Interviewer: What is the starting design, and how does it sit? The target is a two-component system response regulator from Actinomycetes, possibly just one domain of it.

Target: MEAVSRRAAARATPPPTVVEIGDVRIDIQARQVHAGDELIPLTSKEFDVLAVLAVRHGAAVSRQQLMDEVWGDAYLAISRSLDVHVAQLRAKLRRPGLLTTIRNFGYRLGG

Starting binder, a 75-residue minibinder: SNLSLKELAEIFYYLIGEEEYQEKNEEEQEEFMKDIKKIAKKYYGFTDEEFDYLYTLIKKYGISKEKVLEEVKNQ

Modelled complex:
């Protein structure tokens, strides 16, 4: 009975919100990221930037969309904050090629 | 740090993002690089001198990774 119950529950639940790129695993619901076996501590804003990119992995996400989704649309002067958050993610994740700058547009997670 | 100057330069460009730097005016670049320097020191063990030297090369040659790596190789 447990196996049938689990299959029925899995069928009724939304798709998992886990994104894996190489050995990096991003659990959007749990708000956790692992690089290899290591849980990488992120600030709330760092995770929000990563999550916006993760749900659209492989696609370029504009600077405006990232700014709007993470900080809201009220701030004209926070562009440096986005770029600094991406630099922080790069430093913490240490995975060259994971976070790609798309010239004059924005960022992409993965390939 | 225990890293070679070439290795430090590779990390430097990994953190900055050449396009992000080039899109900023001079004042914005200075503020941005203050933040990048803190990150580089905390996570990669850069000294002030190592970071400032590489930033000086950026100012001299522009953000071109190729030109800066050539200069570092000749050191």
């Amino acid at each position: 009975m447990e196996a049938v119950s689990r299959r029925a529950a899995a069928r009724a639940t939304p798709p998992p919100t886990v994104v894996e790129i190489g050995d990096v695993r991003i659990d959007i619901q749990a708000r956790q990221v692992h690089a290899g076996d290591e849980l990488i501590p992120l600030t709330s804003k760092e995770f929000d930037v990563l999550a916006v990119l993760a749900v659209r992995h492989g696609a370029a996400v504009s600077r405006q969309q990232l700014m709007d989704e993470v900080w809201g649309d009220a701030y004209l002067a926070i562009s440096r904050s986005l770029d600094v958050h991406v630099a922080q993610l790069r430093a913490k994740l240490r995975r060259p090629g994971l976070l790609t700058t798309i010239r004059n547009f924005g960022y992409r997670l993965g390939g | 740090s225990n890293l070679s100057l070439k290795e430090l330069a590779e990390i430097f460009y990994y953190l900055i993002g050449e396009e992000e730097y080039q899109e900023k005016n001079e004042e914005e670049q200075e503020e941005f690089m203050k933040d990048i320097k803190k990150i580089a020191k905390k996570y990669y063990g850069f000294t002030d001198e190592e970071f400032d030297y590489l930033y000086t090369l950026i100012k001299k040659y522009g953000i071109s990774k190729e030109k800066v790596l050539e200069e570092v190789k000749n050191q």

Designer: The structures and effects described here all come from prediction, with no binding measured. The binder's first helix places Tyr14 against target Arg90 and Leu15 against target Ala91. In the following loop, Glu20, Glu23 and Lys24 form salt bridges with target Arg90, Arg63 and Asp83, respectively. The second helix lays Phe32, Ile39, Tyr43 and Tyr44 along the target from Arg80 to Arg94. This design is the first template, the best so far, against which a round of substitutions is judged.

Interviewer: What does L15M do?

Designer: It is predicted to destabilize the complex. Met15 makes a backbone hydrogen bond to target Arg90 but gives up leucine's packing on Ala91, and binder Tyr44 loses target Arg94. A flexible, unbranched chain may fill this spot less snugly.

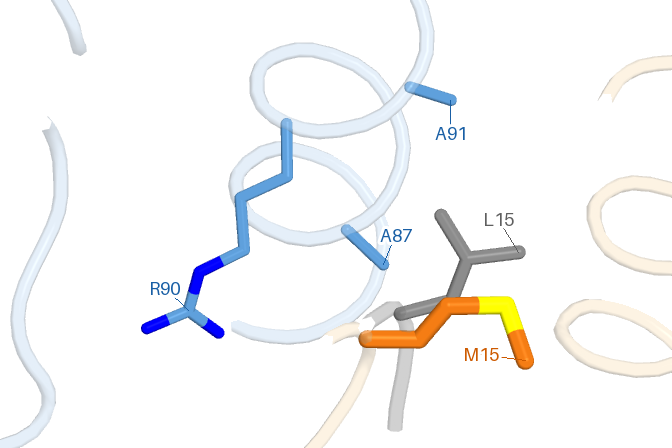
L15M near target Ala87, Arg90 and Ala91, with the old side chain gray, the new one orange and target residues blue. Only one of the repeated predictions is pictured each time, with dashes for its possible hydrogen bonds; the text goes by what most predictions agree on, which may be fewer bonds.

Interviewer: And E31K+D35E, in the second helix?

Designer: The pair is predicted to be neutral, so the template stays. Lys31 drops glutamate's contact with target Arg80, as might be expected between positive charges, while Glu35 still rests on target Val84. That Arg80 contact seems dispensable here.

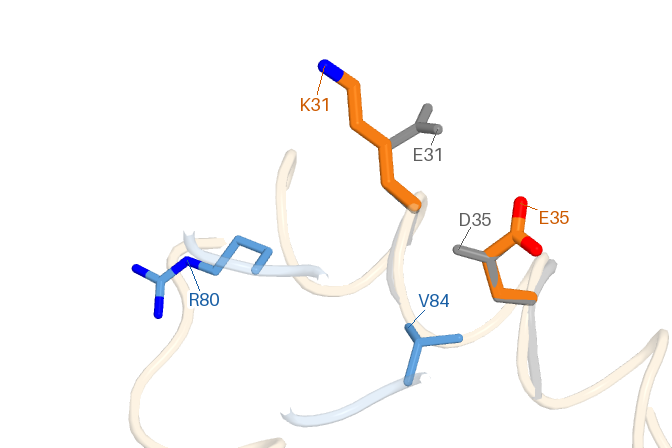
E31K+D35E with target Arg80 and Val84.

Interviewer: How does L15I+E19Q fare?

Designer: Predicted affinity is essentially unchanged, and neither is kept. Ile15 packs on target Ala87 instead of Ala91, and Gln19 lies against target Arg103 as glutamate did. Another branched aliphatic side chain appears acceptable at 15.

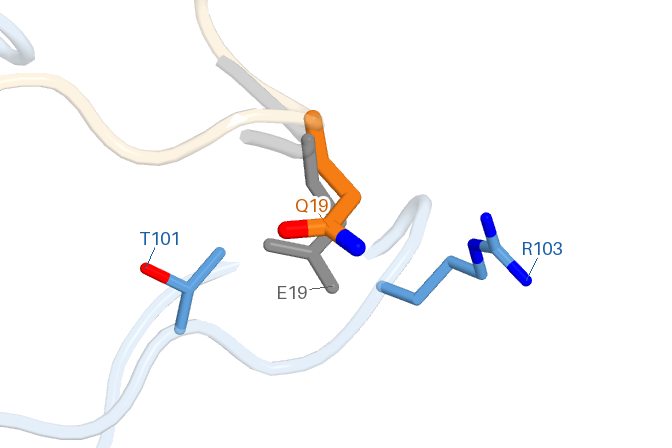
E19Q beside target Thr101 and Arg103.

Interviewer: What about L15Y+K24N?

Designer: It is strongly disfavored by the calculation, which cannot place the binder reliably. In the template, Leu15 touches target Ala91, while Lys24 packs on target Arg80 and pairs with Asp83. Crowding by the ring or loss of the lysine's charge could be responsible.

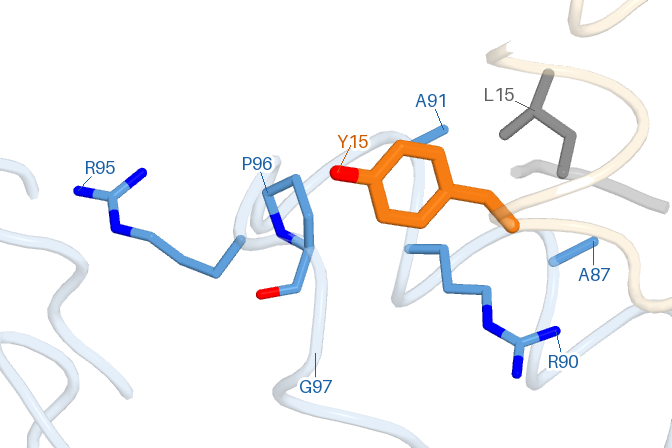
L15Y laid onto the earlier design's pose, near target Ala87, Arg90, Ala91 and Arg95.

Interviewer: What happens with E19G+E20D, in the loop?

Designer: Predicted affinity increases, and this becomes the template. Gly19 only grazes target Thr101 and Arg103. The shorter Asp20 keeps the salt bridge to target Arg90 and the hydrogen bonds to Thr101 and Tyr107, and adds a bridge to Arg63, though it remains near the like-charged Asp83. An acid between arginines makes chemical sense, but glycine's flexibility could also contribute.

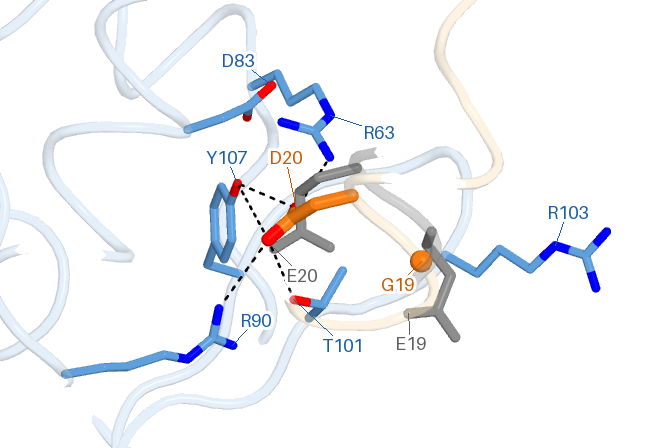
E19G+E20D among target Arg63, Asp83, Arg90, Thr101, Arg103 and Tyr107.

Interviewer: And L15M+E23Q on that template?

Designer: That is predicted to be highly deleterious. Met15 trades packing on target Ala91 for glancing contacts. Gln23 hydrogen-bonds to target Asn104 but cannot keep glutamate's salt bridge to Arg63, and binder Asp20 loses its bridge to target Arg90. L15M was already unfavorable alone, so the lost charge may be only part of the explanation.

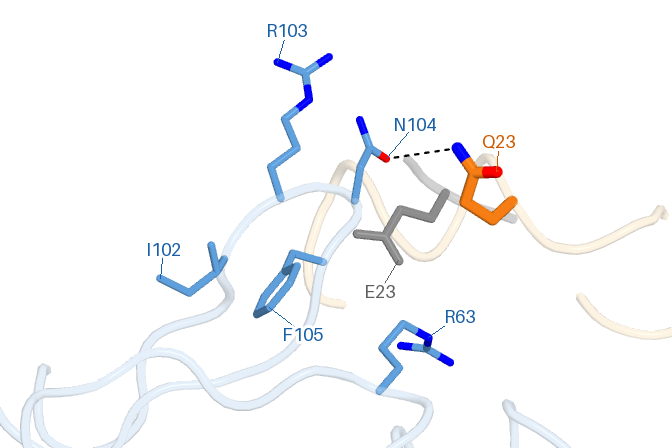
E23Q near target Arg63, Arg103 and Asn104.

Interviewer: What comes of G19S+F32L?

Designer: Predicted affinity decreases sharply. Ser19 gains packing on target Arg103, but Leu32 scarcely reaches target Asp83 and Val84, which the phenyl ring covered. Binder Asp20 also loses its bonds to target Arg90 and Thr101. The missing ring is a plausible cause, as is a less pliable loop.

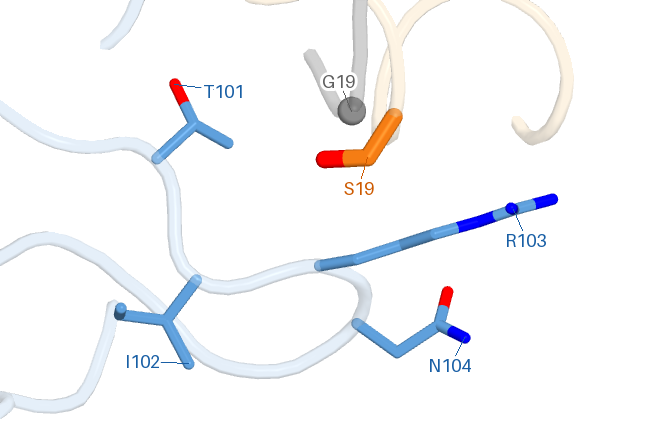
G19S beside target Thr101, Arg103 and Asn104.

Interviewer: How about F32I+Y43E?

Designer: The calculation disfavors it. Ile32 only skims the surface that phenylalanine covered. Glu43 retains tyrosine's hydrogen bond to target Gln88, the backbone bond to Arg94 and packing on Ala91, but stops packing on Gln88 and Lys92. Preserving hydrogen bonds apparently does not make up for removing both rings.

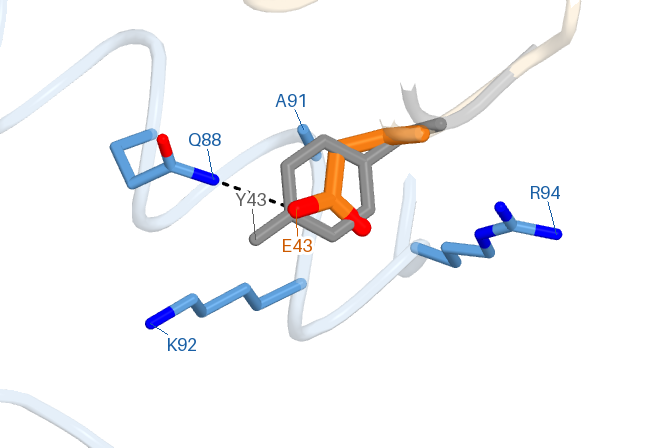
Y43E with target Gln88, Ala91, Lys92 and Arg94.

Interviewer: What is the result of F32Y+K65E?

Designer: It is predicted to stabilize the complex, and both substitutions enter the template. The contacts don't explain why. Tyr32 packs on target Asp83 but no longer Val84, binder Tyr43 loses target Gln88, and position 65, in the fourth helix, has no lasting target contact either way. Extra negative charge might suit this arginine-rich face, but neither substitution is isolated.

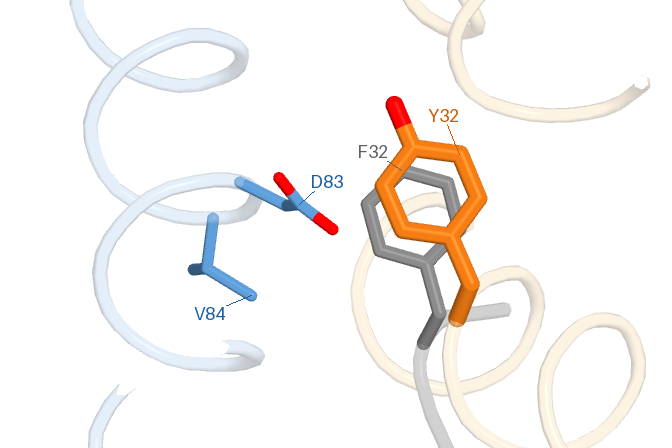
F32Y beside target Asp83 and Val84.

Interviewer: And Q22E alone?

Designer: It is favored by the calculation and carried forward. Gln22 packed on target Arg103 and made a backbone hydrogen bond to it. Glu22, similar in size but charged, forms a salt bridge instead, the likely source of the gain. Nearby, binder Asp20 exchanges target Arg90 and Thr101 for the backbone of Asn104. Binder Leu15 gains a backbone bond to target Arg90, and binder Tyr32 reaches target Arg80.

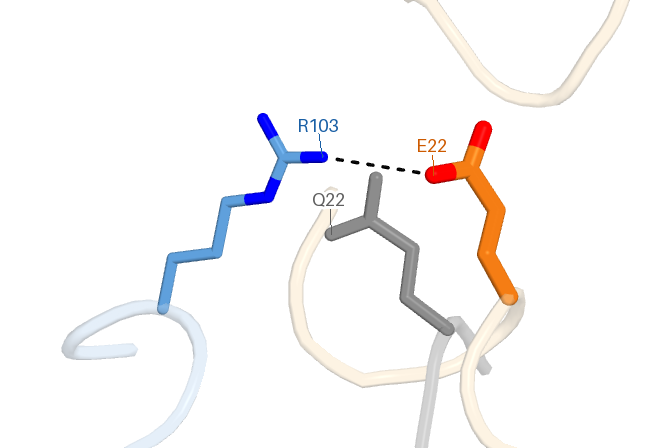
Q22E with target Arg103, the old binder laid onto the new pose.

Interviewer: What does G17W+Y43Q give?

Designer: A large decrease in predicted affinity, with no dependable binding arrangement. The template's Gly17 sits just within reach of target Arg90 and Thr101, where tryptophan may not fit. Its Tyr43 spans target Gln88, Ala91 and Lys92, a surface glutamine may cover poorly. Either could be the problem.

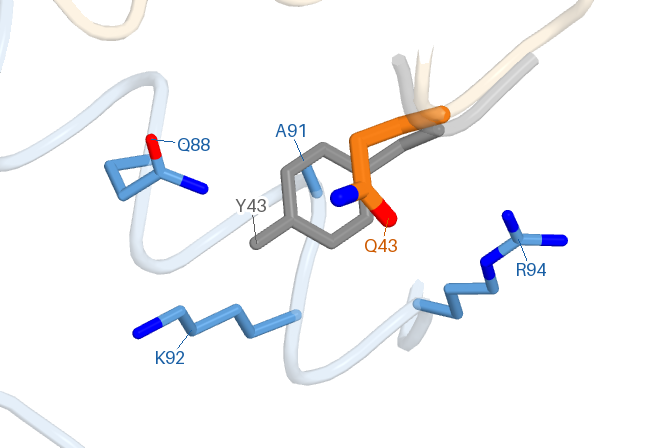
Y43Q laid onto the earlier design's pose, near target Gln88, Ala91, Lys92 and Arg94.

Interviewer: And E22Q+Y43N?

Designer: This is predicted to be deleterious. Returning to Gln22 removes the salt bridge with target Arg103. The short Asn43 keeps target Ala91 and the backbone bond to Arg94 but loses Gln88 and Lys92. Undoing Q22E could account for the decline by itself, so the cost of Asn43 is uncertain.

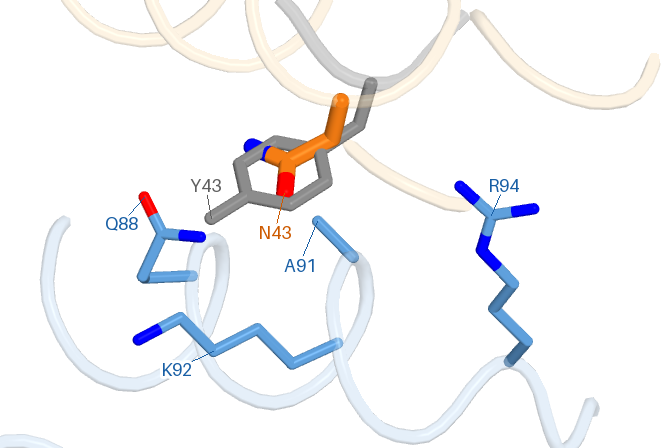
Y43N with target Gln88, Ala91, Lys92 and Arg94.

Interviewer: What about L15F on its own?

Designer: It is predicted to destabilize the complex severely. Leucine packed on target Arg90 and Ala91, whereas Phe15 merely brushes Ala87. Neighboring binder Tyr14 also loses its hydrogen bonds to the backbone of target Arg90 and Arg94. I infer that the ring is too bulky to let the first helix settle, which would fit the earlier Tyr15 variant too.

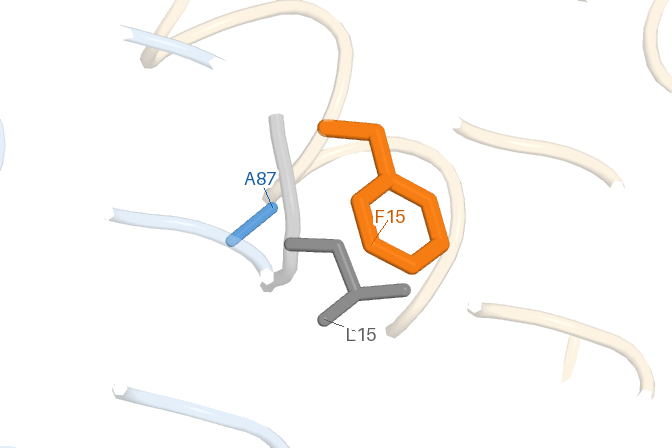
L15F near target Ala87, the old binder laid onto the new pose.

Interviewer: How does D20T+D35K turn out?

Designer: The calculation strongly disfavors it and finds no convincing placement. The template's Asp20 pairs with target Arg63 and bonds to the backbone of Asn104, and threonine cannot supply that charge. Lys35 replaces an acid resting on target Val84. Together they make the binder more positive against an already basic surface, which may explain the result.

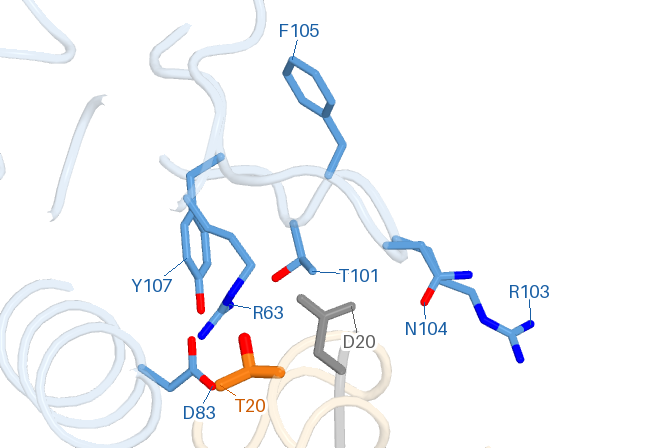
D20T laid onto the earlier design's pose, near target Arg63, Asp83, Thr101 and Asn104.

Interviewer: And Y32S?

Designer: Predicted affinity falls steeply, and the binder's position becomes uncertain. In the template, Tyr32 lies across target Arg80, Asp83 and Val84. Serine keeps a hydroxyl but little of that reach. As a lone substitution, this is good evidence that the ring's broad surface matters.

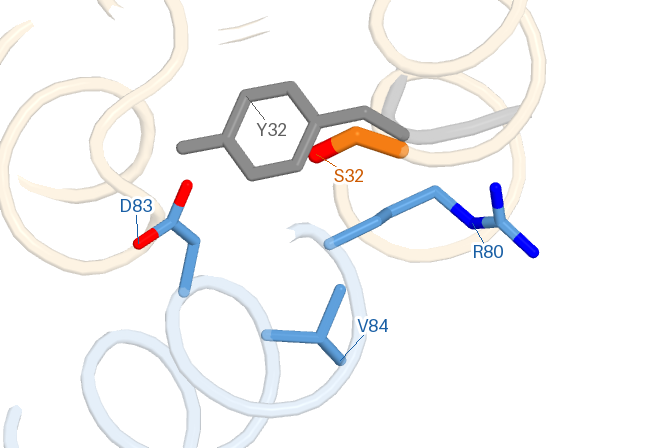
Y32S laid onto the earlier design's pose, beside target Arg80, Asp83 and Val84.

Interviewer: What is the effect of E23N+Y43R?

Designer: It is predicted to be very deleterious, leaving no trustworthy pose. Glu23 only grazes target Asn104 in this template, though its charge may still help. Arg43 would replace the ring with a positive group near target Lys92 and Arg94. Repulsion is plausible, but the two effects cannot be separated.

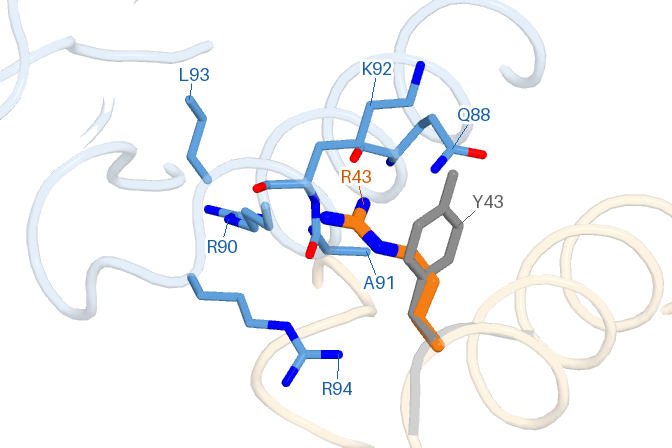
Y43R laid onto the earlier design's pose, near target Gln88, Ala91, Lys92 and Arg94.

Interviewer: And Y14M+K24R?

Designer: The pair is heavily disfavored by the calculation, again without a reliable pose. The template's Tyr14 hydrogen-bonds to the backbone of target Arg90, Arg94 and Arg95, and packs on them and Pro96. Methionine has neither the hydroxyl nor the ring, which is my main suspicion. Arg24 keeps the charge that pairs with target Asp83, but is bulkier and could sit badly near target Arg63.

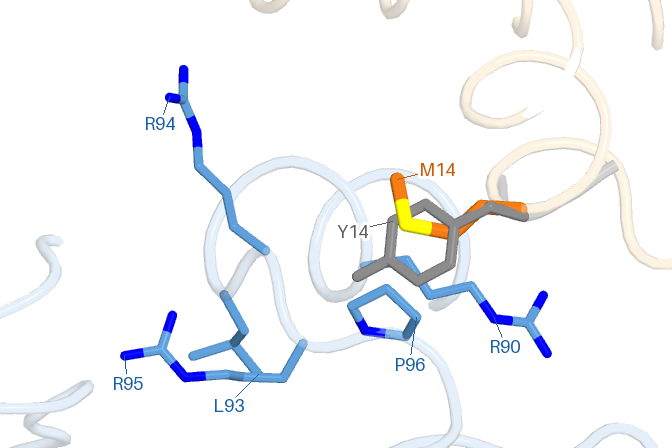
Y14M among target Arg90, Arg94, Arg95 and Pro96.

Interviewer: What does E31Y+Y32H do?

Designer: It is predicted to destabilize the complex substantially. Tyr31 packs on target Arg80 as glutamate did, but His32 loses Arg80 and Val84 and hardly meets Asp83. Binder Tyr43 also loses its hydrogen bond to target Gln88. The smaller, more polar ring probably covers too little, and a tyrosine next door does not compensate.

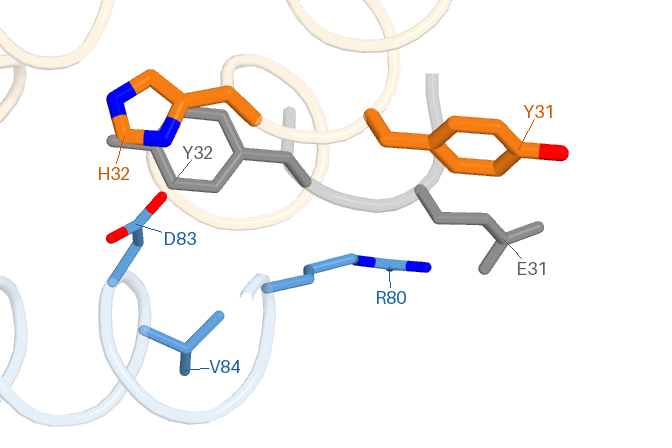
E31Y+Y32H with target Arg80, Asp83 and Val84.

Interviewer: How does E28P+E31D fare?

Designer: Predicted affinity decreases greatly, and the model is unsure where the binder sits. In the template, Glu28 lightly touches target Arg80 and Glu31 packs on it. Losing the latter contact was tolerated earlier, so I suspect the second helix is disturbed. Proline lacks a backbone hydrogen-bond donor, and aspartate supports helices less well than glutamate.

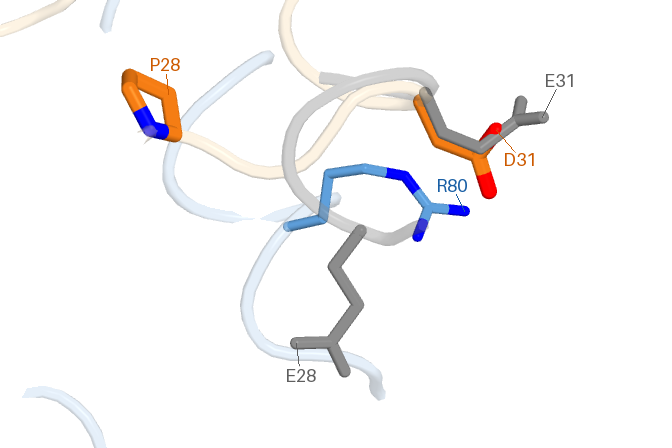
E28P+E31D laid onto the earlier design's pose, near target Arg80.

Interviewer: Which design is best overall?

Designer: The one carrying E19G+E20D+Q22E+F32Y+K65E. It is strongly favored over the start by the calculation, and its interface is predicted with confidence.

Final binder: SNLSLKELAEIFYYLIGEGDYEEKNEEEQEEYMKDIKKIAKKYYGFTDEEFDYLYTLIKKYGISEEKVLEEVKNQ

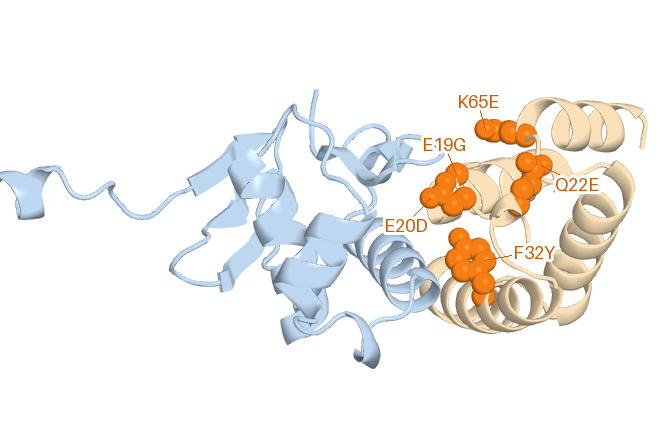
The final complex, with the target pale blue, the binder pale orange and side chains that differ from the start as orange spheres.

Interviewer: So what does this target want from a binder?

Designer: The predictions favor close packing along its helix, with complementary charges alongside. Binder position 15 suits a branched aliphatic residue, such as leucine against target Arg90 and Ala91. Position 32 suits tyrosine or phenylalanine over target Arg80, Asp83 and Val84. Tyr14 at the backbone around target Arg94 and Tyr43 across target Gln88 to Lys92 look worth keeping, though each was only changed in a pair. Binder Ile39 and Tyr44 add packing but were never varied.

In the binder's loop, the predictions favor glutamate at 22 for target Arg103 and, less directly, aspartate at 20 for target Arg63, with glycine at 19 and Lys24 paired to target Asp83. They argue against methionine or aromatic rings at 15 and smaller side chains at 32. On the weaker evidence of paired substitutions, they also discourage removing the acids at 20 and 23, adding bulk at 17, adding positive charge at 35 or 43, and putting proline in the second helix.